# Interface edits in a minibinder against Eutreptiella gymnastica profilin

The target was profilin from Eutreptiella gymnastica, a member of a family of actin-binding proteins. The site lay mainly on the helices near the two ends of its chain, along with neighbouring loop residues.

Target sequence: MSWQDYVDTNLVGSGHCHYAAIIGVDGGGVWAKSEGWAIEADCPAIVEAMTKSPDDLFAAGLKLGTKKFFTIQAENNSFYGKCGTDGLAMACSKQAIVIGYHGEGPTGPNCKIVVEQIRDYLLGVGY

Starting binder, 63 residues: NRKIFSDEEVRAMIDIIKAMMRFLQRRKEAAGGGEGSEEAEAIDRLLPRLLSALIYLQVYLNQ

In silico complex, binder last:
């Protein structure tokens, strides 16, 4: 199974993520992402926030491009934040950060669930 | 969405899927885990489908 299959089938294909990505914790290299989602410039800051500055992430939230996502929940190596109707879910495994983004709609709690389930699966298979 | 199954029934289905995924992962590891194994490739095709079903049920349980 390719990393792109996790993004396309299990994250976006769940119906609860409009965009998704899986990045490495060591430097934020993109293992896979949704086509057309320009996240690469934000990946180093994502890694810093999730692995080195979780207290700042809880307090201040996270900027992705021009959007500021205010923290709704940050626990268990997970983050969920909102910017208006948009939501951002992230969860760290041992080697990766699983990322899901949703636009307008009642998908926020479900997007977080999906992202965390993929993270838990990756942990179970050694990532 | 309208719930047809109780939370207890959904949790039982989740437990079954998790057990199937653990079995397949252990079997893949016992087969040496190498690329080109026909069994490992078949397991790699099945695990994403089980994972999708698990995700669906976890979402269903939260509603």
């Amino acid at each position: 199974m390719s990393w792109q299959d996790y993004v396309d089938t299990n994250l976006v294909g769940s119906g609860h993520c409009h965009y998704a990505a899986i990045i490495g914790v060591d430097g934020g290299g993109v293992w896979a992402k949704s086509e057309g989602w320009a996240i690469e410039a934000d990946c180093p800051a994502i890694v810093e926030a999730m692995t080195k500055s979780p207290d700042d992430l809880f307090a201040a939230g996270l900027k992705l491009g021009t959007k500021k996502f205010f923290t709704i929940q940050a626990e268990n190596n997970s983050f969920y934040g909102k910017c208006g109707t948009d939501g951002l879910a992230m969860a760290c495994s041992k080697q990766a950060i699983v990322i899901g983004y949703h636009g307008e709609g009642p998908t926020g709690p479900n997007c977080k669930i999906v992202v965390e389930q993929i993270r838990d699966y990756l942990l179970g298979v050694g990532y | 969405n309208r719930k047809i199954f109780s939370d207890e029934e959904v949790r039982a289905m989740i437990d079954i899927i998790k057990a199937m995924m653990r079995f397949l992962q252990r079997r893949k590891e016992a087969a040496g885990g190498g690329e080109g194994s026909e069994e490992a490739e078949a397991i790699d095709r099945l695990l994403p489908r089980l994972l999708s079903a698990l995700i669906y049920l976890q979402v269903y349980l939260n509603q």

All structures and binding outcomes here came from computation, not from experiment. Each trial edited the best design so far and was compared with it.

## The binder's two contacting helices

Trial 1 combined Leu51Ala and Gln58His, both in binder helix 2, and ranked far lower. Leu51 had nestled among target Tyr6, Asn10, Ile118 and Tyr121, while Gln58 lay against target Gln117. The variant could not be placed reliably on profilin.

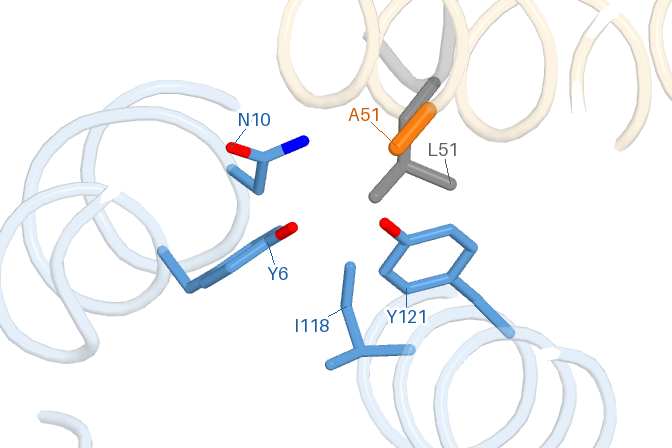
Leu51Ala beside target Tyr6, Asn10, Ile118 and Tyr121, with the old side chain gray, the new one orange and target residues blue, as in all close-ups. The close-ups each come from a single predicted structure, whose polar contacts are dashed; the description keeps to bonds found in a majority of the models.

Trial 2 paired Asp44Asn with Leu51Ala and gave a large predicted loss. Asp44, earlier in helix 2, had only grazed target Met1, and again no dependable binding mode emerged. The shared Leu51Ala edit was the likelier cause, since alanine would leave a largely hydrophobic pocket unfilled.

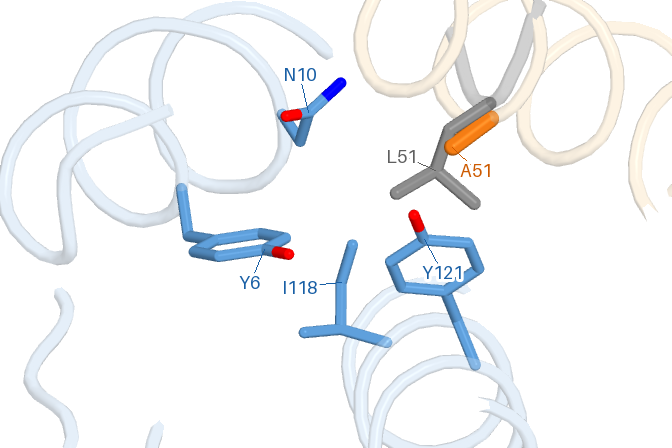
Leu51Ala, overlaid on the earlier pose, with target Tyr6, Asn10, Ile118 and Tyr121.

In trial 3, Val10Thr and Gln25Asn in helix 1 raised predicted affinity, and both were carried forward. Binder position 10 made no lasting contact with either side chain. Gln25 had rested on target Val125, whereas the shorter Asn25 hydrogen-bonded to target Tyr121. Elsewhere, binder Asp44 gained a hydrogen bond to the target's Met1 backbone, and binder Ile55 reached target Asn10. The Asn25 bond plausibly helped, although neither edit was tested alone.

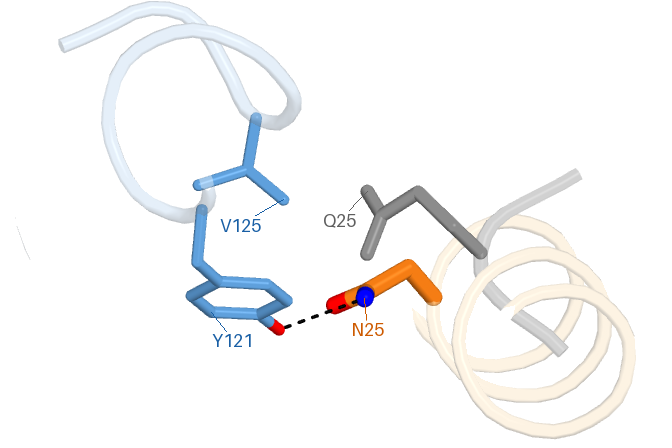
Gln25Asn with target Tyr121 and Val125.

## The central face of helix 2

Trial 4, Leu51Lys alone, was predicted to be strongly deleterious. Where leucine had fitted against target Tyr6, Asn10, Ile118 and Tyr121, lysine yielded no credible complex. This isolated position 51 as sensitive, probably because burying a charge among nonpolar groups is costly.

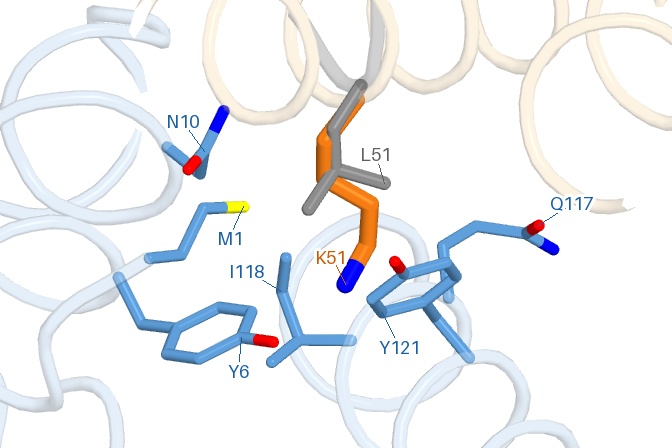
Leu51Lys, overlaid on the earlier pose, among target Tyr6, Asn10, Ile118 and Tyr121.

Trial 5 introduced Pro48Ile, which ranked higher and was kept. Proline had touched target Met1, while isoleucine lay across target Asp5, Tyr6, Thr9 and Asn10 and preserved the backbone hydrogen bond to Asn10. Broader coverage of profilin's N-terminal helix probably explained the gain, and removing a proline may also have steadied the binder's helix.

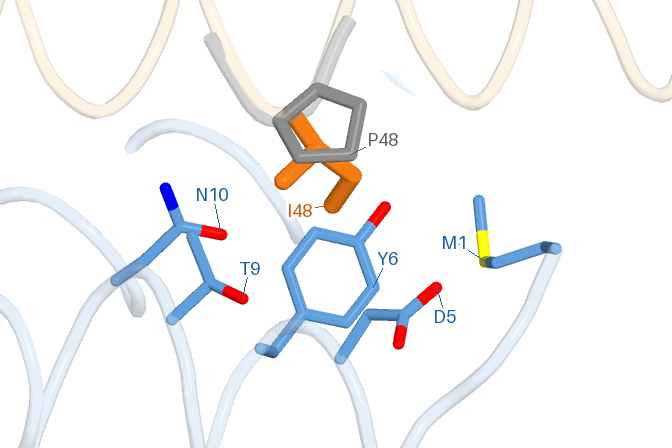
Pro48Ile with target Met1, Asp5, Tyr6, Thr9 and Asn10.

With Leu51Asn and Val59Tyr, the trial 6 design was expected to be a much weaker binder. Val59 had only skimmed target His16, Asn110, Ile113 and Val114, and the variant had no trustworthy placement. Losing leucine's hydrophobic packing would fit the earlier results at position 51, though the bulky tyrosine could have contributed.

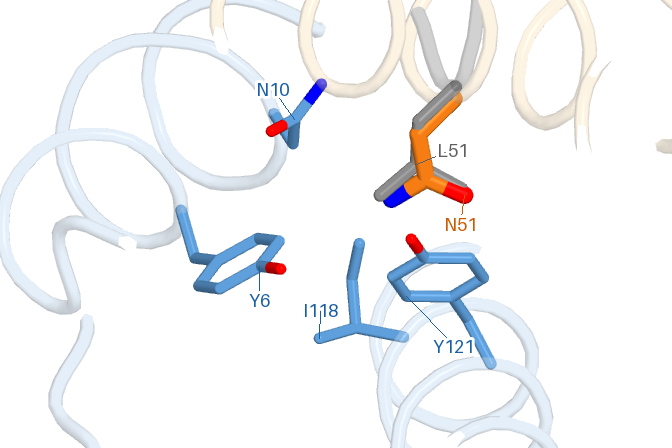
Leu51Asn, overlaid on the earlier pose, with target Tyr6, Asn10, Ile118 and Tyr121.

Trial 7 made Ile48His and Val59Leu, and predicted affinity fell. His48 kept target Asp5, Tyr6 and the backbone bond to Asn10, and added another hydrogen bond to Asn10, but no longer packed against Thr9 or Asn10. Leu59 settled onto target Asn110, Ile113 and Val114, and binder Ile55 gained target Gln117. These additions apparently did not make up for isoleucine's fit.

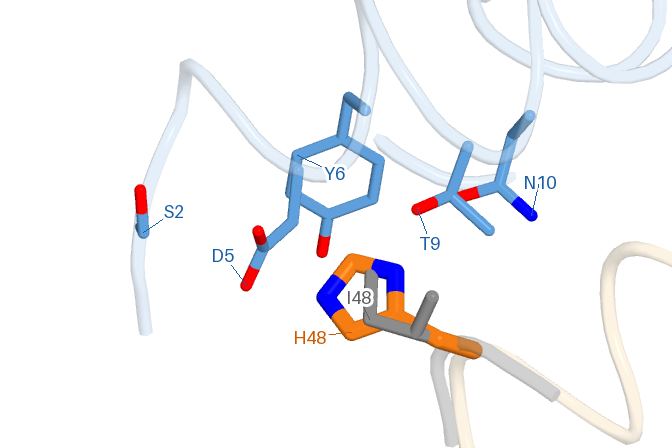
Ile48His with target Ser2, Asp5, Tyr6, Thr9 and Asn10.

Leu47Phe and Gln58Tyr, in trial 8, ranked far lower. Leu47 had brushed target Tyr121, whereas Phe47 leaned on target Met1. Tyr58 retained glutamine's contact with target Gln117. Binder Ile48 lost target Tyr6, suggesting that the added bulk disturbed existing packing.

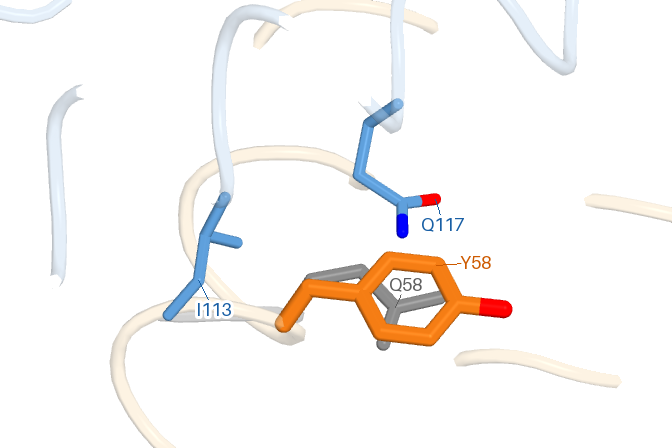
Gln58Tyr with target Ile113 and Gln117.

Trial 9, Leu54Arg with Ile55Tyr, produced a large predicted loss. Leu54 had scarcely reached target Gln117, but Ile55 had sat against target Asn10, Val114 and Ile118. No reliable complex was modelled. Tyrosine may have been too large for that space, although arginine's effect could not be separated.

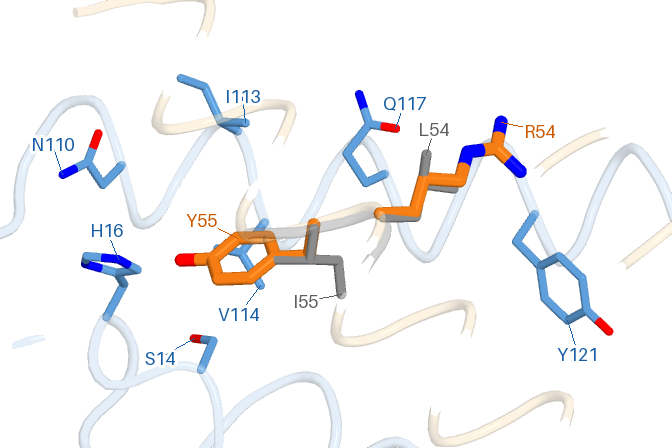
Leu54Arg and Ile55Tyr, overlaid on the earlier pose, near target Ser14, His16, Val114, Gln117 and Tyr121.

In trial 10, Ile48Phe and Ser52Asn lowered predicted affinity sharply. Phe48 contacted target Met1, Asp5, Tyr6 and Asn10, but gave up Thr9 and the backbone bond to Asn10. Asn52 hydrogen-bonded to target Asn10 as serine had, so the contact changes hinted at a poorly seated ring at position 48.

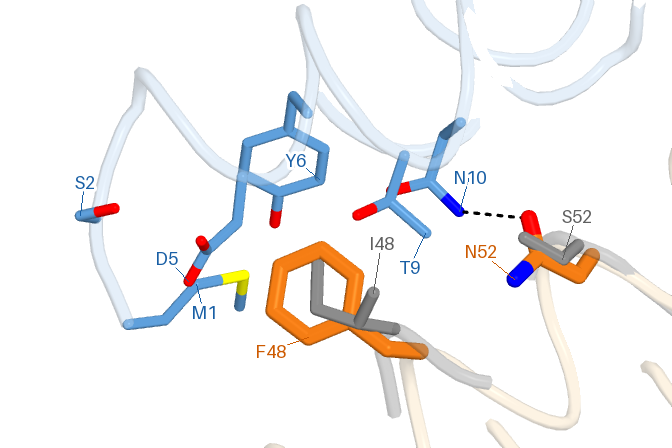
Ile48Phe and Ser52Asn with target Met1, Asp5, Tyr6, Thr9 and Asn10.

## Around profilin's chain termini

Trial 11 combined the reversion Asn25Gln with Leu47Phe and ranked far lower. Gln25 lost the hydrogen bond to target Tyr121 and only grazed Val125, while Phe47 pressed on Tyr121, which leucine had merely brushed. Binder Ile48 lost target Tyr6, as in the other Phe47 variant, so both edits were plausible contributors.

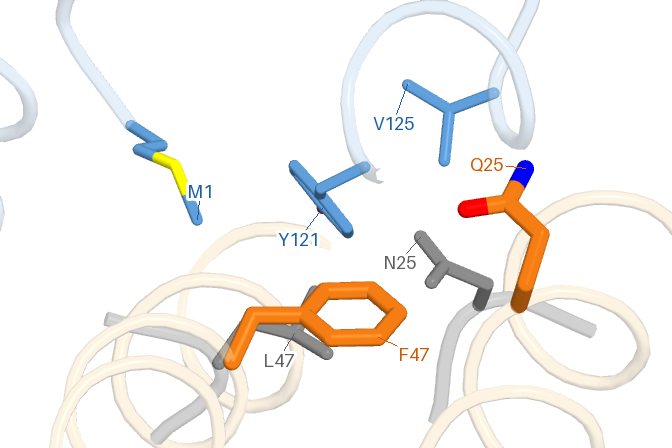
Asn25Gln and Leu47Phe with target Met1, Tyr121 and Val125.

Asp44Tyr and Asn62Asp, toward opposite ends of helix 2, were predicted to be highly deleterious in trial 12. Asp44 had touched target Met1 and bonded to its backbone, but the binder shifted, leaving Tyr44 in faint contact with target Asp120. Asp62 lost asparagine's contact with target Ile113, and binder Ile48 left target Asp5. Both ends of the helix thus appeared to loosen.

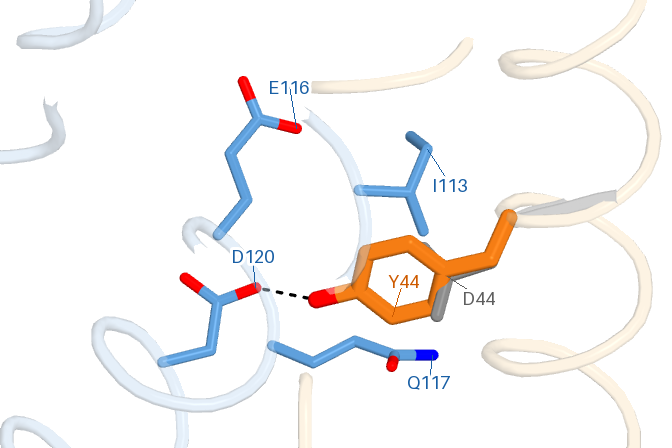
Asp44Tyr, with the old binder overlaid on the new pose, near target Ile113, Glu116, Gln117 and Asp120.

Trial 13 made Asp44Glu and Val59Ala, for a large predicted loss. The longer Glu44 exchanged the contacts with target Met1 for a hydrogen bond to Tyr6, and Ala59 lacked even valine's light contacts. Binder Ile55 and Asn62 lost target Ile118 and Ile113, respectively, suggesting poorer seating along profilin's C-terminal helix.

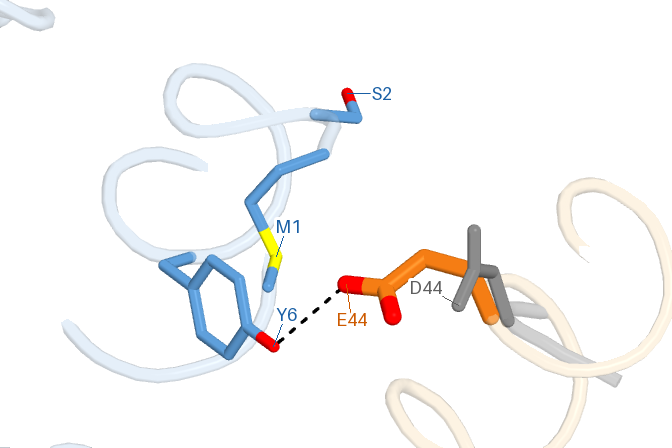
Asp44Glu with target Met1, Ser2 and Tyr6.

Trial 14 joined Gly34Asp, in a binder loop, with Asp44His; the design was expected to be a stronger binder, and both edits were retained. Gly34 had made no stable contact, whereas Asp34 touched target Met1 and hydrogen-bonded to Tyr127. His44 gave up the bond to the target's Met1 backbone but lay against Met1 and Tyr6 and hydrogen-bonded to Asp5. Histidine may have suited that acidic neighbour better than aspartate did, but the credit could not be divided between the edits.

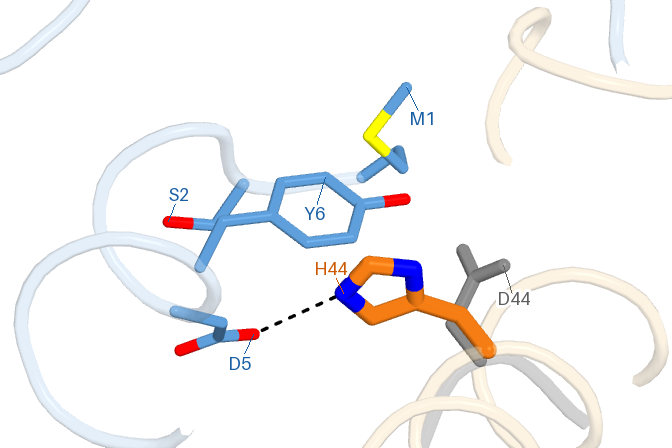
Asp44His with target Met1, Ser2, Asp5 and Tyr6.

## Profilin's Asn10 and the flanking surface

Ile48Tyr and Val59Leu, in trial 15, ranked far lower. Ile48 had spanned target Asp5, Tyr6, Thr9 and Asn10, and Val59 by then rested on target His16 and Asn110. The variant found no convincing placement. Like histidine and phenylalanine, tyrosine may have fitted position 48 poorly, though each came with a second edit.

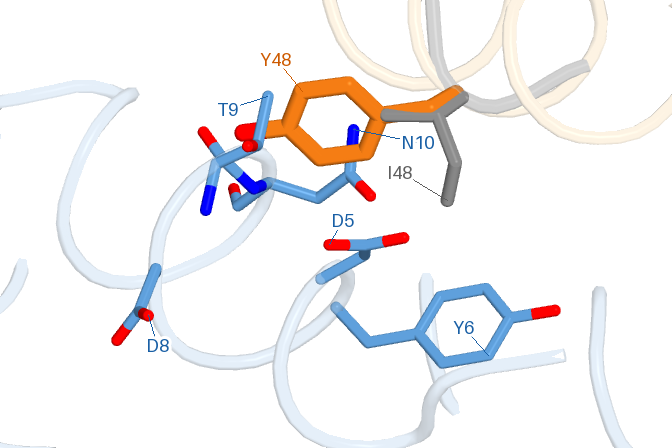
Ile48Tyr, overlaid on the earlier pose, with target Asp5, Tyr6, Asp8, Thr9 and Asn10.

Trial 16 introduced Asn25Trp and Ser52Asn, and predicted affinity fell. Trp25 traded the hydrogen bond to target Tyr121 for packing against Met1 and Val125. Asn52 maintained the bond to target Asn10, but binder Ile55 lost target Ile118. The extra nonpolar contact seemingly failed to offset these losses.

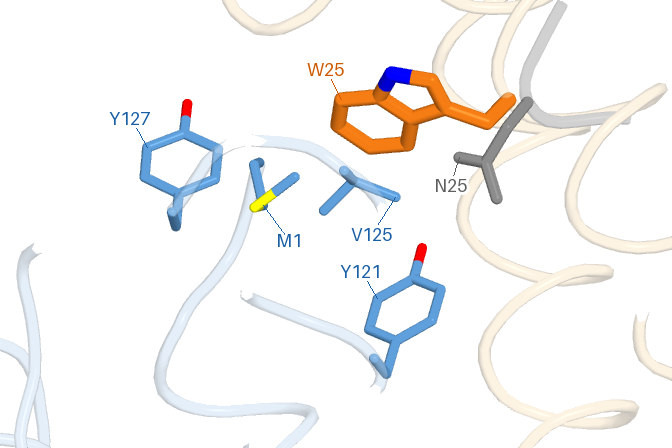
Asn25Trp with target Met1, Tyr121, Val125 and Tyr127.

Trial 17, Ile55Asn with Asn62Trp, was predicted to be deleterious. Asn55 kept target Val114 and hydrogen-bonded to the Asn10 backbone, but lost Ile118. Trp62 stayed on target Ile113, and binder Leu54 gained packing against target Gln117. A polar amide was probably a poor substitute for isoleucine on this hydrophobic patch.

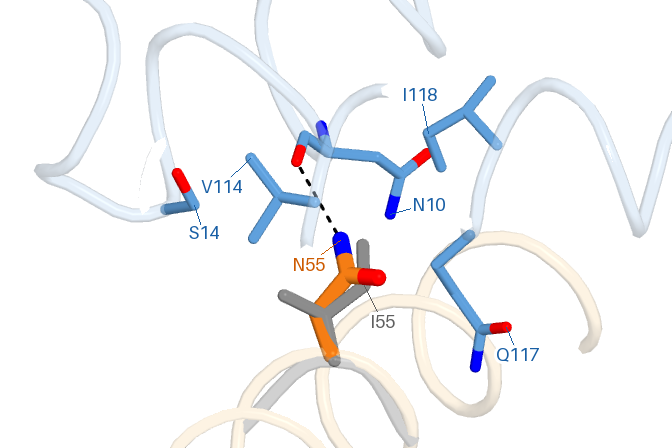
Ile55Asn with target Asn10, Ser14, Val114, Gln117 and Ile118.

## The whole interface

The best design came from trial 14 and ranked far higher than the start. It carried Val10Thr, Gln25Asn, Gly34Asp, Asp44His and Pro48Ile, and its interface was predicted with confidence.

Final sequence: NRKIFSDEETRAMIDIIKAMMRFLNRRKEAAGGDEGSEEAEAIHRLLIRLLSALIYLQVYLNQ

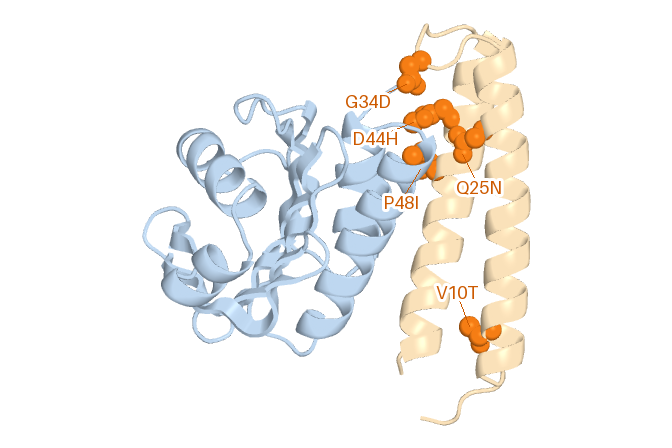
The final complex, with the target pale blue, the binder pale orange and side chains that differ from the start as orange spheres.

The predictions favored an aliphatic ridge on binder helix 2: Ile48 on profilin's N-terminal helix, Leu51 among target Tyr6, Ile118 and Tyr121, and Ile55 on target Val114 and Ile118. Target Asn10 lay along this ridge, hydrogen-bonded to binder Ser52 and the Ile48 backbone.

Around the ridge, they favored compact hydrogen-bonding partners: binder Asn25 for target Tyr121, Asp34 for target Tyr127 and His44 for target Asp5. Binder Glu41 also bonded to the target's Met1 backbone, and binder Met21 covered target Tyr121. At the far end, binder Gln58 met target Gln117, Val59 met target His16 and Asn110, and Asn62 met target Ile113.

The predictions most clearly disfavored small, polar or charged replacements for binder Leu51. On evidence from paired edits only, they also disfavored aromatic rings at binder positions 47 and 48, tyrosine or asparagine at 55, and replacing Asn25. New peripheral contacts were not predicted to pay off when they came at the expense of the ridge's packing.